User: The target is a DUF1801 domain-containing protein from Alphaproteobacteria: MAANQPGDTVEQFRAGLDAATLAMIDALRAIVTTAYPGLEERIKWNAPSFAVAGDDRITLGIERKGGVRIVLHRGAAAKDVAGFAFEDVDGIAKWPAPDRGVATFRTLDAIESVWEGLTALCRRWIEVTQDAQD

The starting design is a 66-residue minibinder: QFEIDVDLENLTDEEFEQVYFKLFNYLLDKVEDEGDPIAEYFYKRLAKVKNKEEFVKVVEEFLKFQ

A model of the two together, with the target as the first chain:
Amino acid sequence: MAANQPGDTVEQFRAGLDAATLAMIDALRAIVTTAYPGLEERIKWNAPSFAVAGDDRITLGIERKGGVRIVLHRGAAAKDVAGFAFEDVDGIAKWPAPDRGVATFRTLDAIESVWEGLTALCRRWIEVTQDAQD
Amino acid sequence: QFEIDVDLENLTDEEFEQVYFKLFNYLLDKVEDEGDPIAEYFYKRLAKVKNKEEFVKVVEEFLKFQ
């Protein structure tokens, strides 16, 4: 059972990363935790995922050909988007659905260039999606 | 090639979530790495499934393109 588990903790996950990828992942983790300090961080789908009240809302990932990503979402089953309005004012992410955003970064400098905007985006994302759960 | 290791006809909620994001990440990699228009079509479809039944339909259609 335990012998075949991937990195089950954030520390185990981080220990498996090369230095460049680790710097980018830790930058994204810092952005998310600064945006909303009460999030529960755990490893899901092989990367850090951030939940509020047990519901994952922001999930990180490793890009296969280098880089990292951050996904803003409301879980696997789509929720009713009638009346759901969310504005990515800085155009940081791509939106394959109104409630699914993806941003990809190939360098730490790229993350730093959007630091404040991405922090605000993550904060507003958590705030809006908590209200939509009502 | 994307492979499934669960019974699509009897998905638990946990299996649904795991396979969903496994497929989501696979499709996203294909879009990001290759600009694959078939992967992009299914990636957008996947983002909009409302339940397990719709998810299974998307998966079954996607597997036909592999």
């Amino acid at each position: 059972m335990a012998a075949n588990q991937p990195g089950d903790t954030v520390e185990q996950f981080r220990a498996g990363l090369d230095a460049a990828t680790l710097a980018m992942i830790d930058a994204l983790r810092a952005i998310v935790t600064t945006a909303y300090p009460g999030l529960e961080e755990r490893i899901k789908w092989n990367a850090p995922s951030f939940a509020v009240a047990g519901d994952d809302r922001i999930t990180l990932g490793i890009e296969r050909k280098g880089g990292v990503r951050i996904v803003l979402h409301r879980g696997a089953a789509a929720k009713d988007v009638a009346g759901f309005a969310f504005e990515d004012v800085d155009g940081i992410a791509k939106w394959p659905a109104p409630d699914r955003g993806v941003a990809t970064f190939r360098t730490l400098d790229a993350i730093e260039s959007v630091w404040e905007g991405l922090t605000a985006l993550c904060r507003r994302w958590i705030e809006v999606t908590q209200d939509a759960q009502d | 090639q994307f492979e499934i290791d669960v019974d699509l006809e009897n998905l638990t909620d946990e299996e649904f979530e795991q396979v969903y994001f496994k497929l989501f990440n696979y499709l996203l990699d294909k879009v990001e790495d290759e600009g694959d228009p078939i992967a992009e079509y299914f990636y957008k479809r996947l983002a909009k499934v409302k339940n397990k039944e719709e998810f299974v339909k998307v998966v079954e259609e996607f597997l036909k393109f592999q």

Where does it sit?

Model: Its first helix lies across target strands and loops, from Trp45 and Ala76, past Val71 and Arg100, to a charged patch around Glu63, Arg64 and Arg69. Its second helix meets the target's Pro96. All structures and binding outcomes here are computed, not measured.

User: Call the best design so far the template. What about serine in place of its Phe21 and tyrosine in place of Asp29?

Model: Phe21 rests against the target's Trp45, His73, Gly75 and Ala76, while Asp29 pairs with target Arg69. The candidate ranks far lower and has no reliable placement. Losing the ring, the charge or both could be responsible.

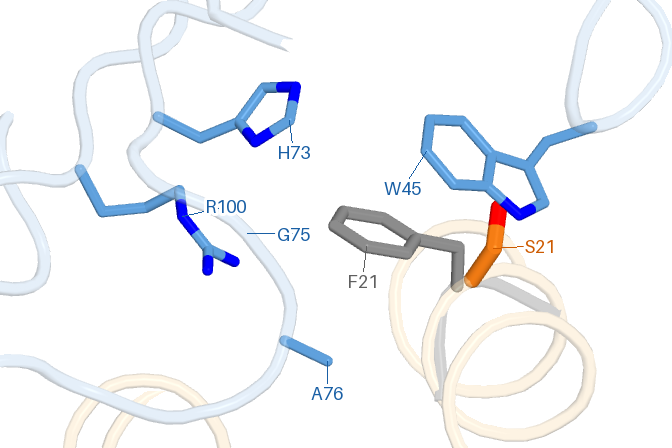
Serine in place of Phe21, overlaid on the template's pose, with the old side chain gray, the new orange, and target residues including Trp45 and His73 blue. The close-ups each come from a single predicted structure, whose polar contacts are dashed; the text follows the consensus of the predictions, so the two can differ.

User: And methionine in place of Phe16, again with serine in place of Phe21?

Model: Phe16 covers the target's Ala76 and Ala77, beside Phe21's site. Predicted binding is much weaker, with no dependable pose. The recurring serine makes the missing Phe21 ring a suspect.

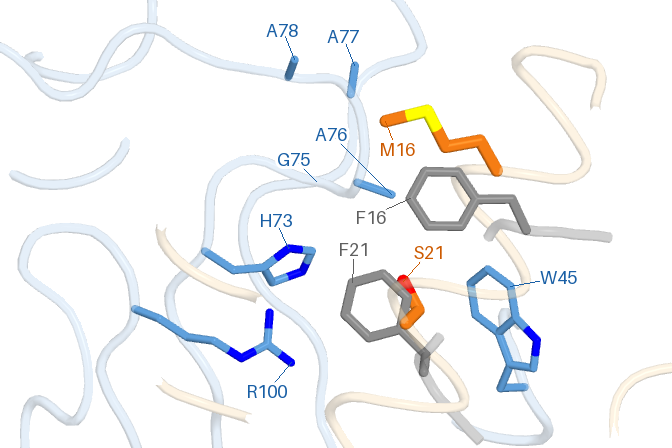
Methionine 16 and serine 21 with target Trp45, Ala76 and Ala77.

User: How about leucine in place of Phe21 and methionine in place of Phe24?

Model: Phe24 lies against the target's Val71 and Arg100, a turn along from Phe21. This is a large predicted loss, and the binder's position is uncertain. Hydrophobicity alone seems insufficient at one or both sites.

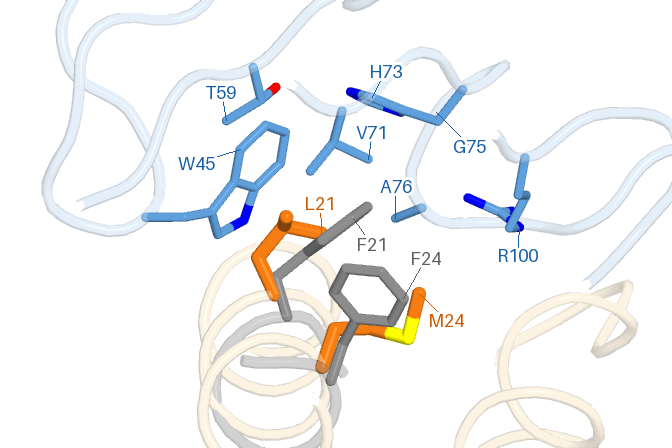
Leucine 21 and methionine 24 with target Trp45, Val71 and Arg100.

User: What does arginine in place of Lys50 do?

Model: This loop lysine only grazes the target's Ala77 and Ala78. The candidate ranks higher and becomes the template. Arginine grazes the same residues, so the contacts do not explain the gain.

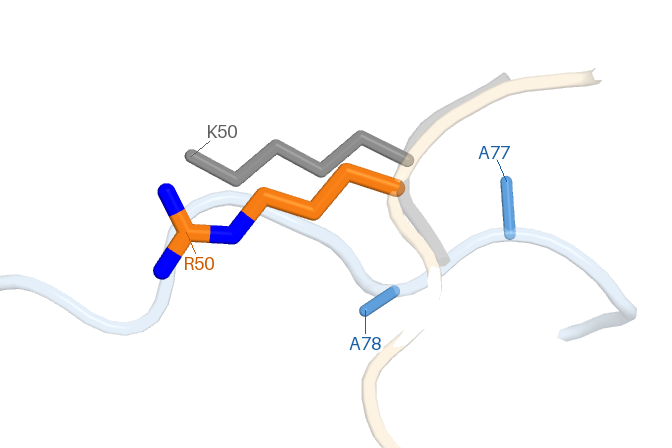
Arginine in place of Lys50, with target Ala77 and Ala78.

User: Glycine in place of Glu32, with asparagine in place of Tyr43?

Model: Glu32 meets the target's Thr104 near its Glu63, and Tyr43, in the second helix, leans on target Pro96. The result is far inferior by the score. Both new residues scarcely reach the target, and binder Lys44 takes over from Ala47 against Pro96. Lost packing may matter, as may glycine's tendency to loosen helices.

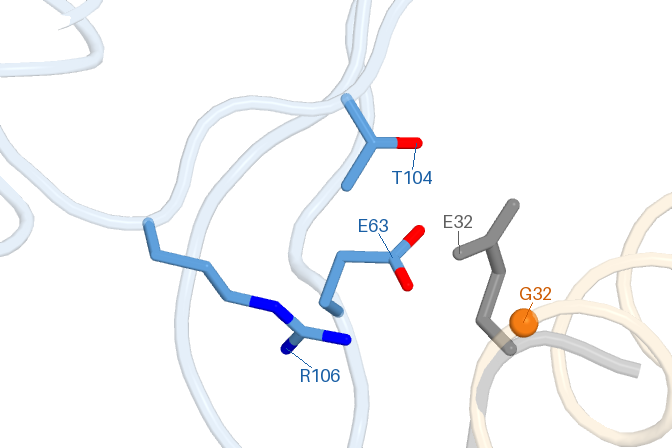
Glycine in place of Glu32, with target Glu63, Thr104 and Arg106.

User: What about leucine in place of Glu17 and histidine in place of Phe21?

Model: Glu17 forms a salt bridge with the target's Lys44 and, like Phe21, touches its Trp45. This is a much poorer predicted binder, without a trustworthy pose. Leucine cannot keep the bridge, and histidine may be too small or polar.

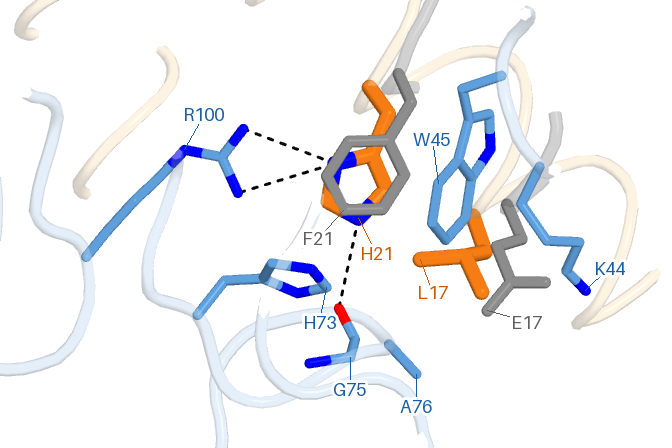
Leucine 17 and histidine 21 with target Lys44, Trp45 and His73.

User: And glutamine in place of Lys48, with lysine in place of Arg50?

Model: Lys48 skims the target's Ala78, Pro96 and Ala97, and Arg50 its Ala77 and Ala78. The candidate ranks lower, though these faint contacts persist. Undoing the earlier arginine gain is a plausible cause.

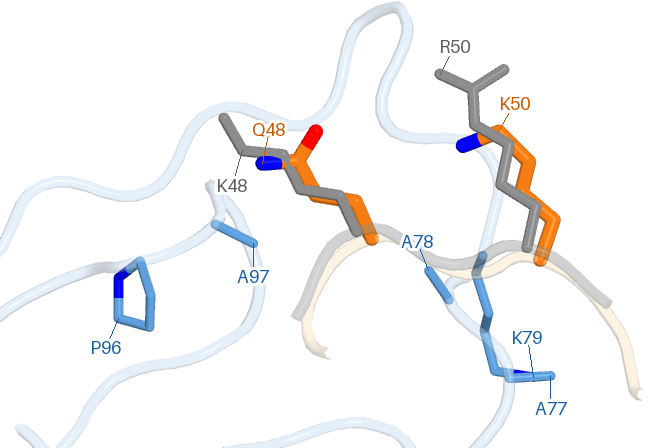
Glutamine 48 and lysine 50 with target Ala77, Ala78 and Pro96.

User: What happens with methionine in place of both Gln18 and Tyr20?

Model: Gln18 hardly reaches the target's Trp45, whereas Tyr20 presses on its Ala76 and Arg100, hydrogen-bonding to the latter. Predicted binding is about the same, so the template stays. Met18 remains peripheral, Met20 keeps only Ala76, and the binder's Phe21 and Phe24 lose some packing. Binder Glu17 now meets Ala76, perhaps compensating.

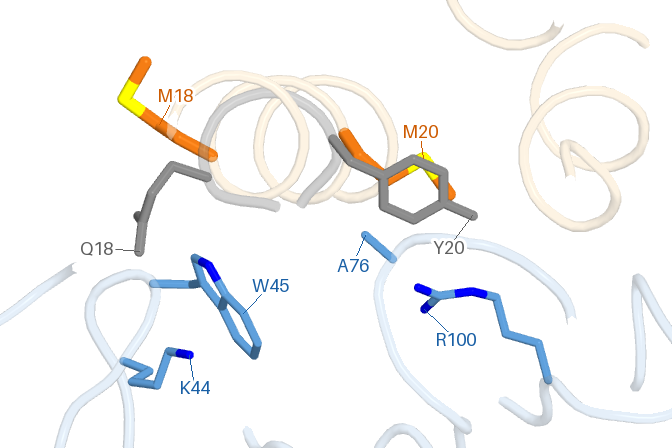
Methionines 18 and 20 with target Trp45, Ala76 and Arg100.

User: Leucine in place of Tyr20, with glycine in place of Ala47?

Model: Tyr20 has the contacts just described, and Ala47 sits against the target's Pro96. The candidate ranks far lower and cannot be placed reliably. Since methionine is tolerated at 20, glycine in the second helix is suspect, though leucine is not cleared.

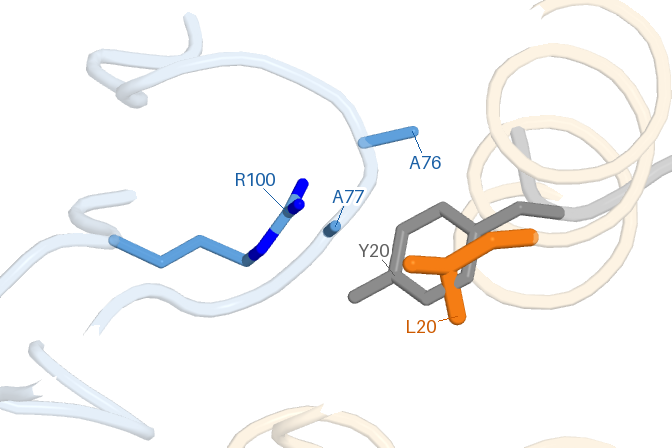
Leucine in place of Tyr20, with target Ala76, Ala77 and Arg100.

User: How do tryptophan in place of Phe24 and methionine in place of Tyr43 fare?

Model: Phe24 touches the target's Val71 and Arg100, and Tyr43 its Pro96. Predicted binding is weaker. The replacements keep those partners, but binder Ala47 leaves Pro96, suggesting a less snug fit.

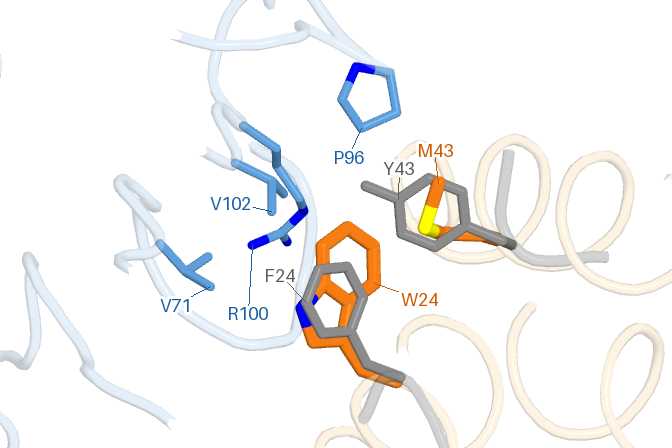
Tryptophan 24 and methionine 43 with target Val71, Pro96 and Arg100.

User: And glutamate in place of Asp29, with threonine in place of the binder's Lys44?

Model: Asp29 pairs with the target's Arg69 near its Glu63, and Lys44 brushes target Pro96. The outcome is a predicted loss. Yet Glu29 bridges to both target Arg64 and Arg69, and Thr44 still brushes Pro96. The contacts offer no clear explanation, though threonine generally suits helices poorly.

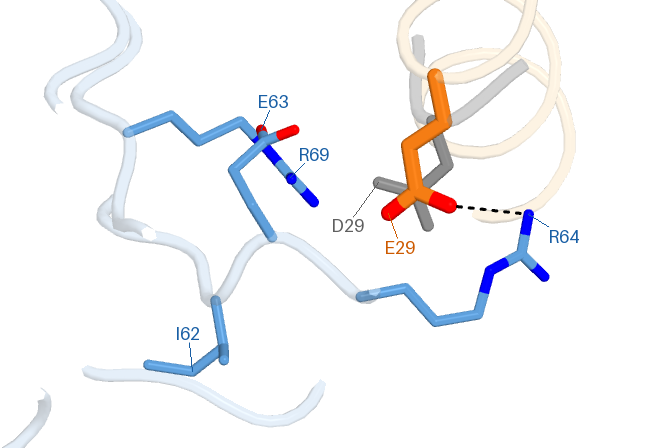
Glutamate in place of Asp29, with target Glu63, Arg64 and Arg69.

User: What about leucine in place of Glu17 with methionine in place of Phe24?

Model: Glu17 engages the target's Lys44 and Trp45, and Phe24 its Val71 and Arg100. The candidate is far inferior by the score, with no settled pose. Phe21 is intact here, so at least one of these changes appears costly in its own right.

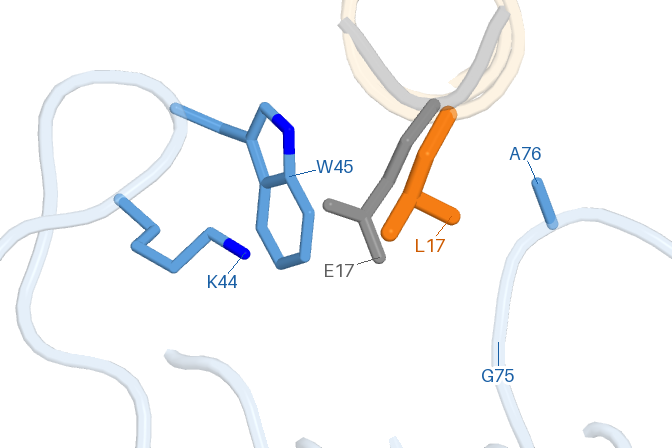
Leucine in place of Glu17, overlaid on the template's pose, with target Lys44 and Trp45.

User: Isoleucine in place of Tyr20, and aspartate in place of Glu32?

Model: Tyr20 contacts the target's Ala76 and Arg100, and Glu32 its Thr104. The ranking is essentially unchanged, and neither change is kept. Ile20 retains Ala76, while Asp32 lies against the like-charged target Glu63. Tyrosine's hydrogen bond again looks dispensable.

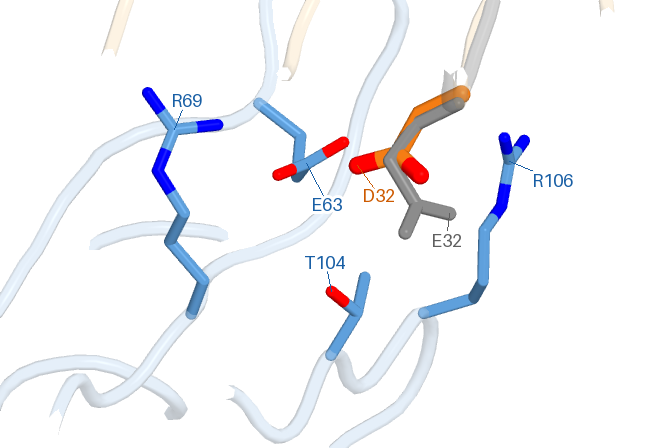
Aspartate in place of Glu32, with target Glu63, Thr104 and Arg106.

User: What does tyrosine in place of Phe16 do?

Model: Phe16 rests on the target's Ala76 and Ala77. Predicted binding stays about level, so the template stands. Tyrosine hydrogen-bonds to the Ala76 backbone and binder Arg50 pairs with target Asp99, but binder Val49 loses its backbone bond to target Ala78. These shifts may cancel.

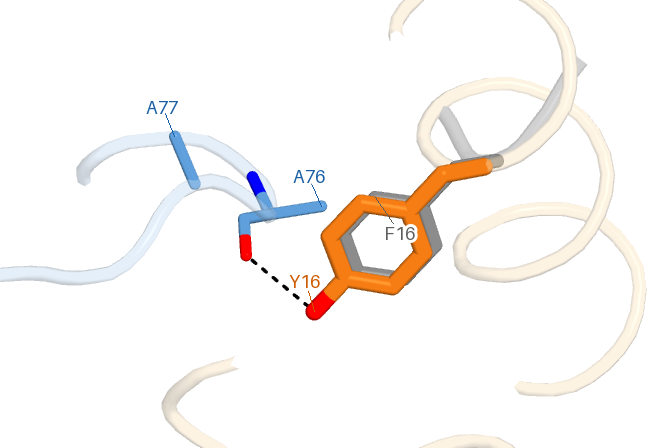
Tyrosine in place of Phe16, with target Ala76 and Ala77.

User: How about tryptophan in place of Phe21 and glutamate in place of Lys30?

Model: Phe21 sits among the target's Trp45, His73, Gly75 and Ala76, while Lys30 has no lasting partner. This is a better predicted binder, and both changes enter the template. Trp21 spans the target's Trp45, Val71, His73 and Arg100. Glu30 forms a salt bridge with target Arg64, and binder Glu34 with target Lys65. The broader ring, the better charge match or both could account for the gain.

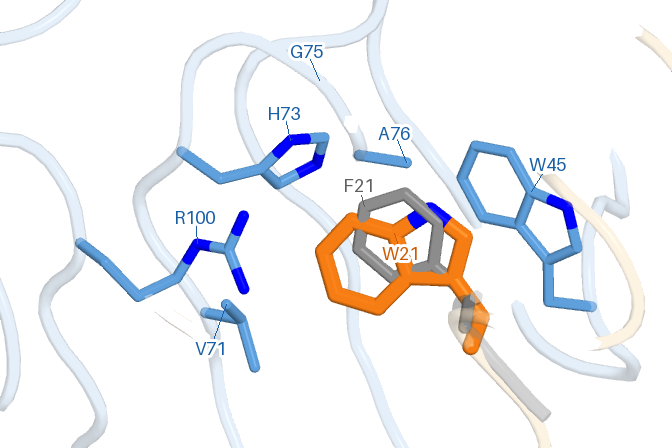
Tryptophan in place of Phe21, with target Trp45, Val71, His73 and Arg100.

User: And isoleucine in place of Trp21, with asparagine in place of Asp29?

Model: Trp21 has that broad footprint, and Asp29 engages the target's Arg64 and Arg69. A large predicted loss follows. Ile21 reaches only target Trp45, and Asn29 holds Arg69 by a hydrogen bond instead of a salt bridge. Reduced packing and lost charge may both contribute.

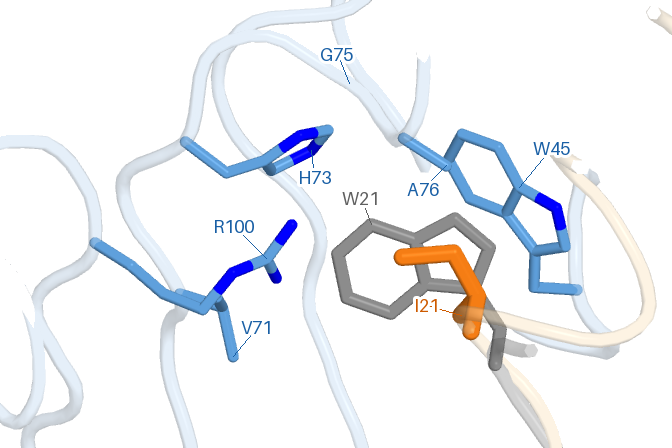
Isoleucine in place of Trp21, with target Trp45, Val71, His73 and Arg100.

User: What about arginine in place of Glu32 and serine in place of Val49?

Model: Glu32 sits near the target's similarly negative Glu63, and Val49 shares a backbone hydrogen bond with target Ala78. The candidate is superior by the score and becomes the template. Arg32 forms a salt bridge with Glu63 and hydrogen-bonds to target Thr104, despite the target's nearby Arg106. Ser49 loses the backbone bond, while binder Arg50 settles against Ala78. Turning repulsion into attraction is a likely reason, though the serine's share is unknown.

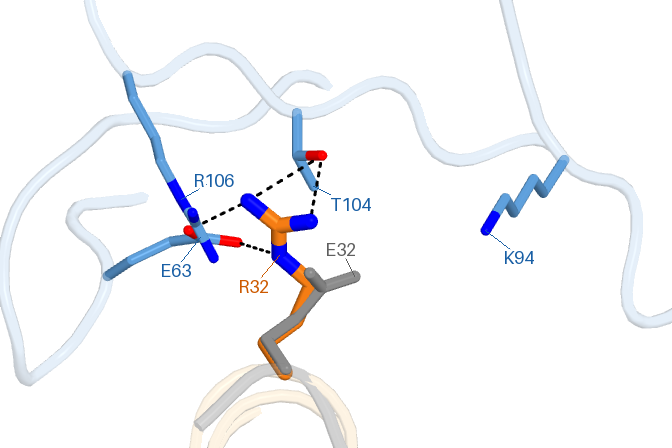
Arginine in place of Glu32, with target Glu63, Thr104 and Arg106.

User: Valine in place of Phe24, with methionine in place of Ala47?

Model: Phe24 lies on the target's Val71 and Arg100, and Ala47 on its Pro96 and Arg100. The candidate ranks lower. Met47 keeps its partners, but Val24 makes no consistent contact, binder Trp21 loses some packing, and binder Glu17 loses its bridge to target Lys44. Valine is probably too short, although methionine may also shift the fit.

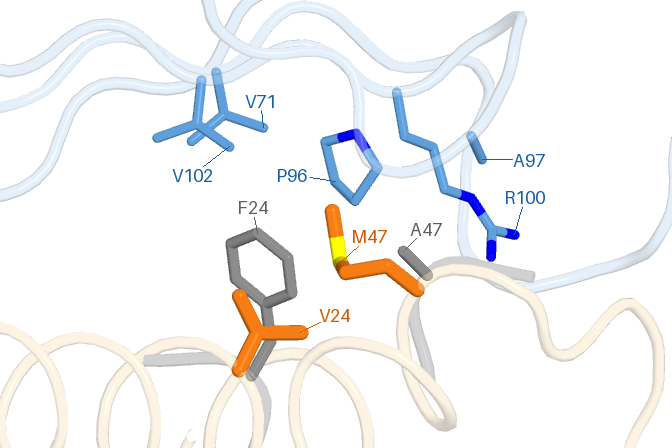
Valine 24 and methionine 47 with target Val71, Pro96 and Arg100.

User: Which design comes out best overall?

Model: The one carrying Trp21, Glu30, Arg32, Ser49 and Arg50 ranks far higher than the start and has a confidently predicted interface: QFEIDVDLENLTDEEFEQVYWKLFNYLLDEVRDEGDPIAEYFYKRLAKSRNKEEFVKVVEEFLKFQ

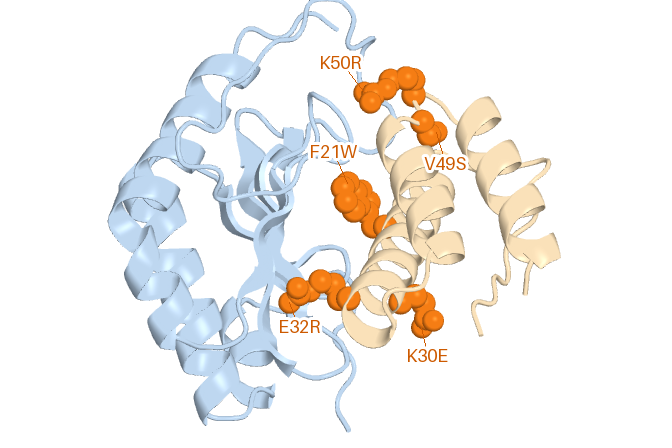
The whole final complex, with the target pale blue, the binder pale orange and side chains that differ from the start as orange spheres.

User: So what does this target want from a binder?

Model: The predictions favor an aromatic core on the first helix: a large ring at 21, tryptophan in the best design, against the target's Trp45, His73 and Arg100, and phenylalanine at 24 against its Val71 and Arg100. Position 16 accepts phenylalanine or tyrosine, and 20 appears to tolerate methionine or isoleucine.

Around that core, they favor charges matched locally: Glu17 for the target's Lys44, acidic residues at 29, 30, 33 and 34 for its Arg64, Lys65 and Arg69, and arginine at 32 for its Glu63. They also favor keeping the binder's Tyr43 and Ala47 against target Pro96, and arginine over lysine at 50.

Most changes come in pairs, so most individual preferences are inferences. With that limit, the predictions argue against small, aliphatic or histidine side chains at 21, nonaromatic ones at 24, removing the charge at 17 or 29, and glycine at helical positions 32 and 47.